# Swap by swap through a minibinder for a carboxylesterase

The target was a carboxylesterase from Pseudomonadota.

Target sequence: MSELLPSVLVETNNEPDAAVIWLHGLGSDGHDFESLVPALSLSPELSVRFVFPHAPQRPVTVNGGMVMRAWYDIYEMTLDRKVDMANIDESCEQVEALIQDQIEKGIAPNRIVLAGFSQGGVIAYQSALRTPHALAGVMALSTYLVGGDKVPEASDCKNGLTPILIHHGSQDPVVVPVLATQARDLLQSKGFAVSYQSYDMPHAVCPEQVKDISDWLNARLA

Starting minibinder: MFIYFIGDAIAYILSKLSPDLKKEFTKIYEKFFKENKGKIFTQKEAMEKFMKLVKPLLEKQNQ

The predicted pose of the binder on its target:
Amino acid sequence: MSELLPSVLVETNNEPDAAVIWLHGLGSDGHDFESLVPALSLSPELSVRFVFPHAPQRPVTVNGGMVMRAWYDIYEMTLDRKVDMANIDESCEQVEALIQDQIEKGIAPNRIVLAGFSQGGVIAYQSALRTPHALAGVMALSTYLVGGDKVPEASDCKNGLTPILIHHGSQDPVVVPVLATQARDLLQSKGFAVSYQSYDMPHAVCPEQVKDISDWLNARLA
Amino acid sequence: MFIYFIGDAIAYILSKLSPDLKKEFTKIYEKFFKENKGKIFTQKEAMEKFMKLVKPLLEKQNQ
């Protein structure tokens, strides 16, 4: 696939030397997290390109086949999450094209962060586990991990040493918190570098979390 | 309780309705899906449209 997803771009300074690819949740679009960028307290020495792609329009089974921006179709909302793995594979190919585009624009792979919220976080995980590029970091926000036993050992993964940040709302009724702690535990059991923080919020992003994201990004992109 | 997906809302509503209202509700949501399949929405728009349609039937149940 040679065509890039349309994206909203926000650059914090001229001539960026770092990038954050940030994937929105089901039924939203690339504008969803755009306003987060001015709320971050990034180091003034950093020059970061934020890339907010719009997911493709696709029918969503749990919503009666209504079409919305979705990284993958969801068949059932059980704890095991019955999701369309072919759609996930397609979305990972699209994210890989975005990573490659940033590299072609002069951003070193180890200065690229993948971030995703909810459904977008599933894709951020899967992309990080598959990409041939060692990234600066992965942010998995209010999300879950698919794959079970098929998740690779860290030693077999280009991002096996890459810091993975997991944030979750303790009151989240959409992605119940146990899905985040199960993701943490599985990744840790496979040898990945995982940090986990819970916040007193529902399926959302809170101000304390924005500060912690800023600190983490400053550390990853220093 | 937050119900974010229409399918989950349908399952919840069906569990609460009397048998006669279940039949009425089934006709309503089947027509709703048929008429909206393939149309473009955000998740919020889709849920709001659905809940607005079913609210009068839920009020009948509570009488």

All structures and binding effects described here came from computation, and none was measured.

## The first helix and the second

The first variant, D8N, came out ahead of the starting design in the prediction. In the binder's first helix, D8 had rested against target M77. N8 only grazed that methionine, while binder Y4 gained a hydrogen bond to the backbone of target L26. Removing a charge beside a nonpolar side chain may have mattered more than the closeness of the contact. This variant became the incumbent, the best design so far and the base for further swaps.

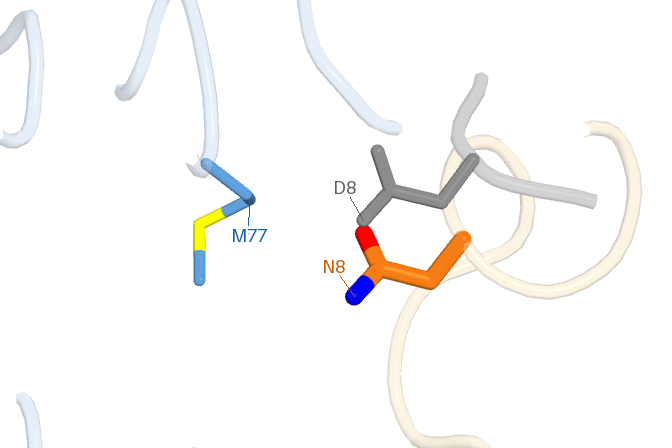
D8N is shown beside target M77, with the old side chain gray, the new one orange and the target blue. Dashes in these pictures mark polar contacts in a single prediction; the text counts only contacts that most of the models share.

F32Y ranked far lower than the incumbent. F32, in the binder's second helix, had lain against target M66, but the variant could not be placed on the target with confidence. Tyrosine adds only a hydroxyl, so this spot may have had no room or no partner for a polar group. The swap was dropped.

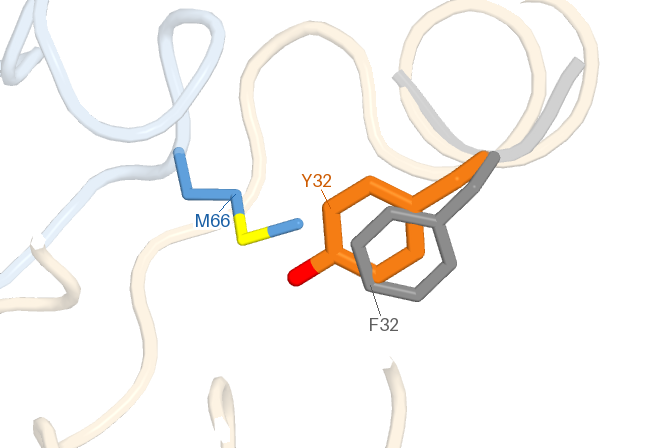
F32Y is shown with target M66, the variant overlaid on the earlier design's pose.

## The binder's loops and the adjoining helices

F2M/K37L/Q43S came out far behind in the prediction. Binder F2 had touched target P173, and binder K37 target G65. In the third helix, Q43 had met target G27 and M68, with a backbone hydrogen bond to G27 and a side-chain bond to target N63. No reliable binding mode emerged, so the loss could not be assigned to any one swap.

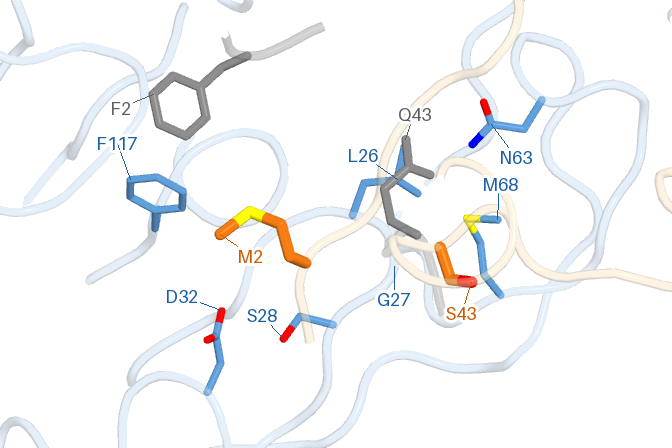
F2M and Q43S are overlaid on the earlier pose among target L26, G27, S28, D32, N63, M68 and F117.

F5R/K37Y/G38A was predicted to destabilize the complex greatly. F5, in the binder's N-terminal loop, had sat among target L26, V62, I74 and M77, a greasy patch probably ill suited to arginine's charge. In the loop after the second helix, K37 had leaned on target G65 while G38 bonded to it backbone to backbone. Glycine permits backbone shapes that alanine resists, but with no dependable model of the variant, either explanation remained a guess.

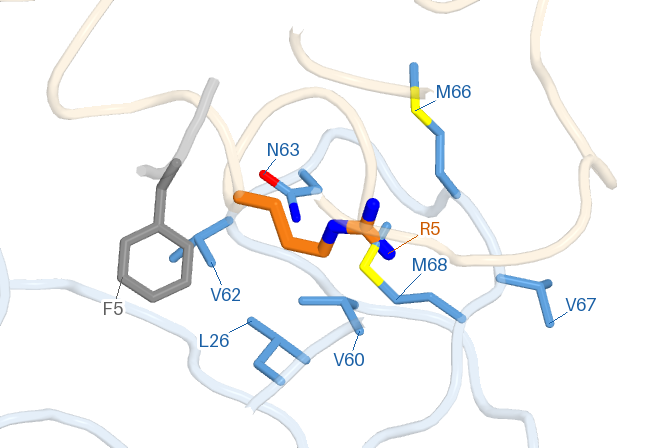
F5R is overlaid on the earlier pose with target L26, V60, V62, N63, M66, V67 and M68.

With N8D/A9V/F33Y, the design ranked far lower. The first swap restored the charge near target M77, the second enlarged a first-helix residue with no lasting target contact, and the third put a hydroxyl on a ring that had lain against target G64. The variant's placement was uncertain. Aspartate had already fared less well at position 8, though the other swaps could also have contributed.

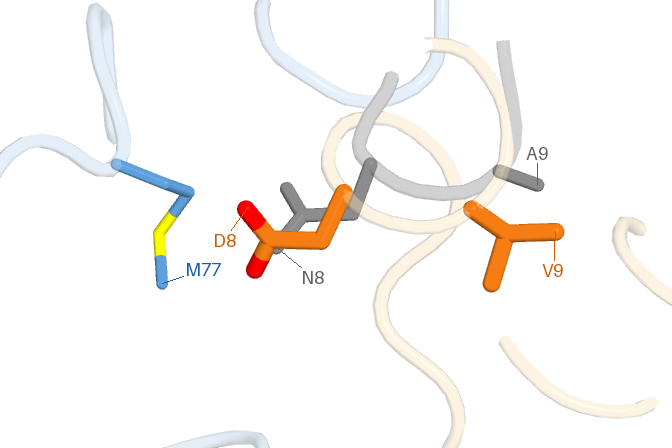
N8D and A9V appear near target M77, superposed on the earlier pose.

The prediction put I6T/Q43N/A46L far behind the incumbent. Binder I6 had touched target M66 and hydrogen-bonded through its backbone to target N63. Binder Q43 had engaged target G27, N63 and M68, and binder A46 had just brushed target M66 and M68. Threonine offered less nonpolar surface and leucine may have crowded the methionines, but no trustworthy complex was available to separate these effects.

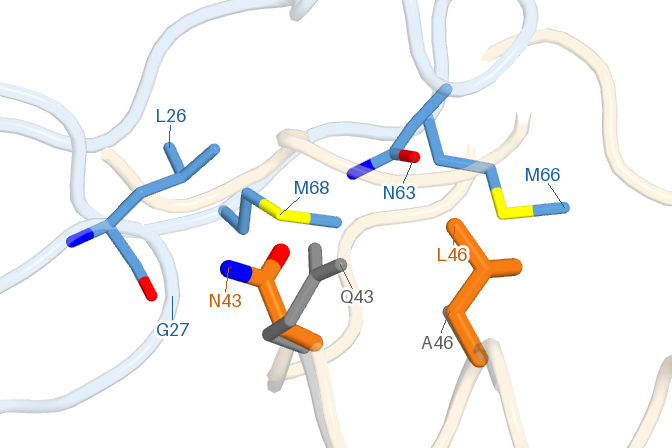
Q43N and A46L are superposed on the earlier pose with target L26, G27, N63, M66 and M68.

## Around target G64 and G65

K37Y, on its own, ranked far lower. The binder's lysine had lain along target G65, whereas the tyrosine variant found no convincing position on the target. A slender, flexible side chain may have fitted this stretch of backbone better than a bulky ring. This swap alone could have been enough to sink F5R/K37Y/G38A, so that variant said little about its other swaps.

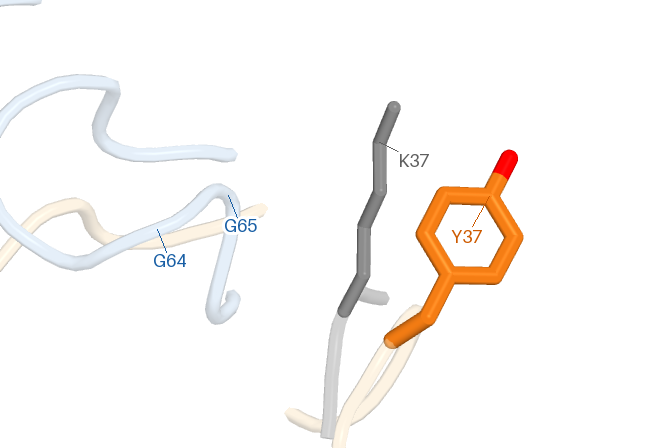
K37Y is laid onto the earlier pose beside target G64 and G65.

The single swap F33Y was predicted to destabilize the complex severely. Binder F33 had covered target G64, and adding the hydroxyl left the binding mode unresolved. Glycine lets a flat ring approach the backbone closely, perhaps leaving little space or water for a polar group. The result was also sufficient to account for N8D/A9V/F33Y. The incumbent still carried only D8N.

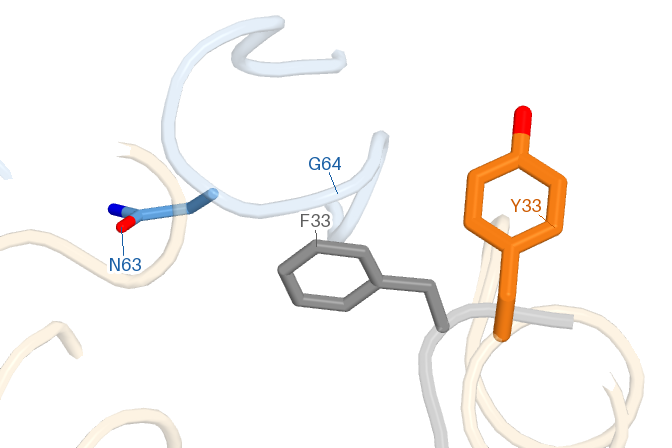
Binder F33Y is shown with target N63 and G64.

## Between target V174 and M66

F2Y/F5R/G38D fell far behind in the prediction. In the incumbent, F2 had met target P173, F5 the nonpolar patch around target L26, and G38 the backbone of target G65. The variant gave no dependable pose from which to read new contacts. Charge at positions 5 and 38 was a plausible cause, although none of these swaps was tested alone.

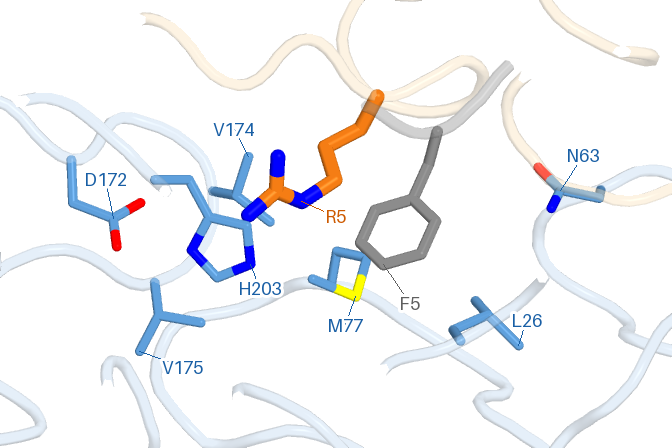
F5R is laid onto the earlier pose among target L26, N63, M77, D172, V174, V175 and H203.

I6L/L14K/F41I ranked higher and became the incumbent. Binder L6 only skimmed target N63 and M66, where isoleucine had made firmer contacts, and position 14 had no steady contact before or after. Binder I41 kept the phenylalanine's contact with target M66 and its backbone bond to target V67, so a ring was not required there.

Other contacts shifted too. Binder I3 reached target F117, and N8 met target V174 and hydrogen-bonded to the backbone of target P173. Binder Y4 lost its bond to target L26 and its contact with V174, and F5 left target V62. The benefit may have come from this resettling of the N-terminal segment, but no individual swap could be credited.

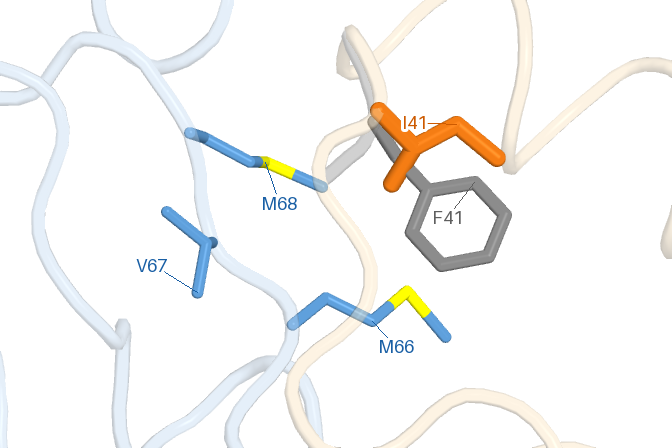
F41I is shown with target M66, V67 and M68.

## Along the helices

G7P was predicted to stabilize the complex. The incumbent's G7, near the start of the first helix, had no persistent target contact, whereas the proline ring settled against target V62. Proline is often comfortable in a helix's first turn, where its missing amide hydrogen costs little. It probably added nonpolar contact while stiffening the backbone, and the swap was carried forward.

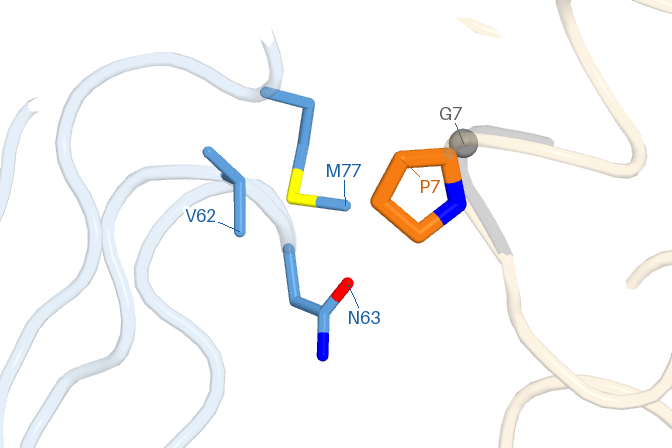
G7P is shown with target V62, N63 and M77.

E30Q ranked about level with the incumbent. Neither glutamate nor glutamine at this second-helix position held a contact with the target, which probably explained why removing the charge mattered so little. The incumbent kept E30.

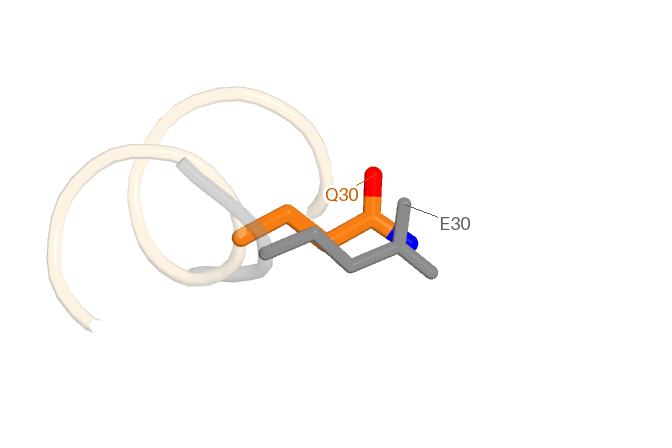
E30Q is shown with no target residue near enough to draw.

## From target L26 to V67

F5Y/I40T/Q43N came out ahead in the prediction. Binder Y5 retained the phenylalanine's contacts with target L26 and V174 and exchanged target M77 for H203. Binder I40 had rested on target V67, while T40 only brushed V67 and Q57. Binder N43 preserved the contact and backbone bond with target G27 but gave up target M68 and the bond to N63.

Elsewhere, binder L6 closed in on target N63 and M66, and N8 lost its bond to target P173. Tyrosine may have suited a site where nonpolar residues border a histidine, though its contribution was not isolated. Losing hydrogen bonds evidently did not rule out a higher rank, and all three swaps entered the incumbent.

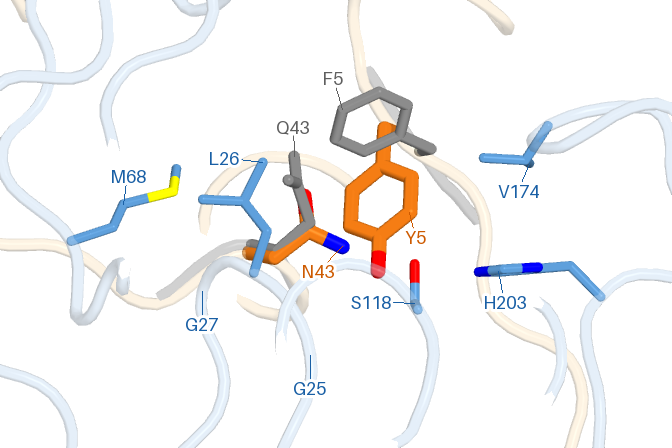
F5Y and Q43N are shown with target G25, L26, G27, M68, S118, V174 and H203.

Y5I/L6I/K39S ranked far lower and was discarded. Binder I5 touched target M77 in place of L26, V174 and H203, and I6 had only a light hold on target N63 and M66. Binder S39 kept the lysine's backbone bond to target V67. The contacts therefore pointed toward positions 5 and 6, where isoleucine, branched close to the backbone, may have been a poor substitute for the shapes of tyrosine and leucine.

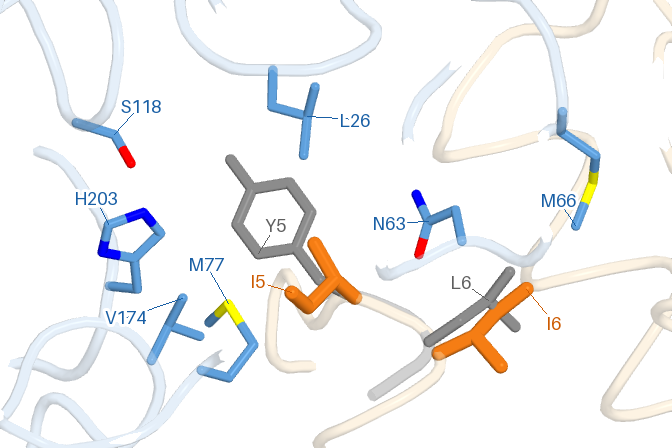
Y5I and L6I are shown with target L26, N63, M66, M77, S118, V174 and H203.

## The target's N63 to M66 turn

K37L came out behind in the prediction and was not kept. Leucine lay against target G65 just as lysine had, so the contacts did not explain the drop. Taken with K37Y, the result suggested that this binder loop benefited from lysine's flexibility or charge.

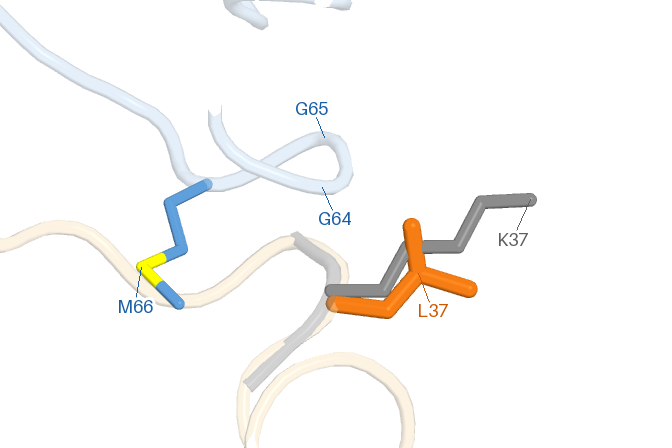
K37L is shown beside target G64, G65 and M66.

For F33N, the prediction was a strongly destabilized complex. The binder's F33 had spanned target N63, G64 and M66, while asparagine made only glancing contact with G64 and M66. Binder L6 also lost its hold on N63 and M66. New contacts from binder F2 to target A204 and binder P7 to target N63 did not compensate, nor did a hydrogen bond from binder Y5 to target S118. As with F33Y, the likely lesson was that this site preferred a wholly nonpolar ring, and the incumbent stood.

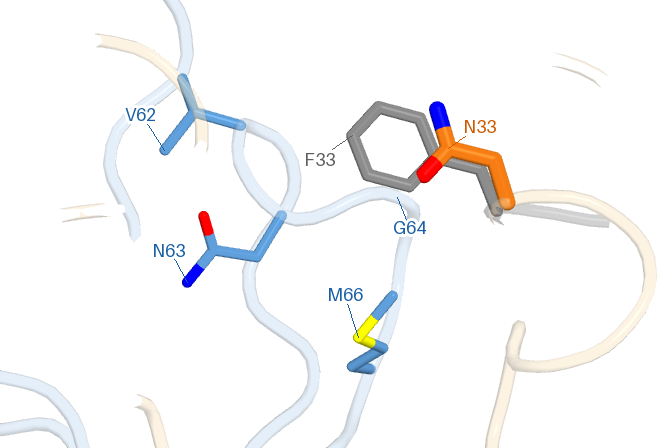
Binder F33N is shown with target V62, N63, G64 and M66.

## The whole interface

The best design overall carried F5Y/I6L/G7P/D8N/L14K/I40T/F41I/Q43N. It ranked far higher than the starting design, and its interface was predicted with confidence.

Final minibinder: MFIYYLPNAIAYIKSKLSPDLKKEFTKIYEKFFKENKGKTITNKEAMEKFMKLVKPLLEKQNQ

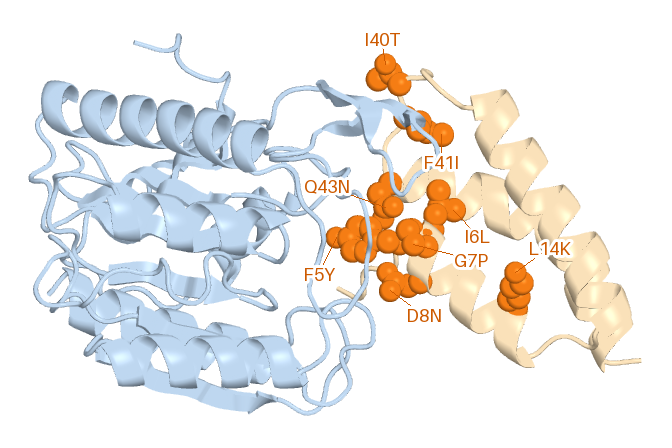
The whole final complex is shown with the target pale blue, the binder pale orange and the side chains that differ from the start as orange spheres.

The predictions favored a binder that surrounded target M66 with nonpolar side chains: leucine at 6, phenylalanine at 32 and 33, and isoleucine at 41. Backbone hydrogen bonds ran alongside, from binder G38 to target G65 and from binder K39 and I41 to target V67. Binder N43 bonded in the same way to target G27.

At the binder's N-terminus, M1 and I3 paired with the backbones of target V205 and H203 and rested on the target's F33 and F117. The rings of binder F2 and Y4 covered target P202 and P173. The favored designs had an aromatic residue at 5 against target L26, proline at 7 against target V62, neutral asparagine at 8 near target V174, and lysine at 37 beside target G65. Of the retained swaps, only D8N and G7P were shown to help on their own.

The predictions disfavored a hydroxyl on the binder's ring at 32 or 33, a small polar residue at 33, and tyrosine or leucine at 37. Arginine or isoleucine at 5 and replacements for G38 also looked best avoided, though that evidence came only from combined swaps.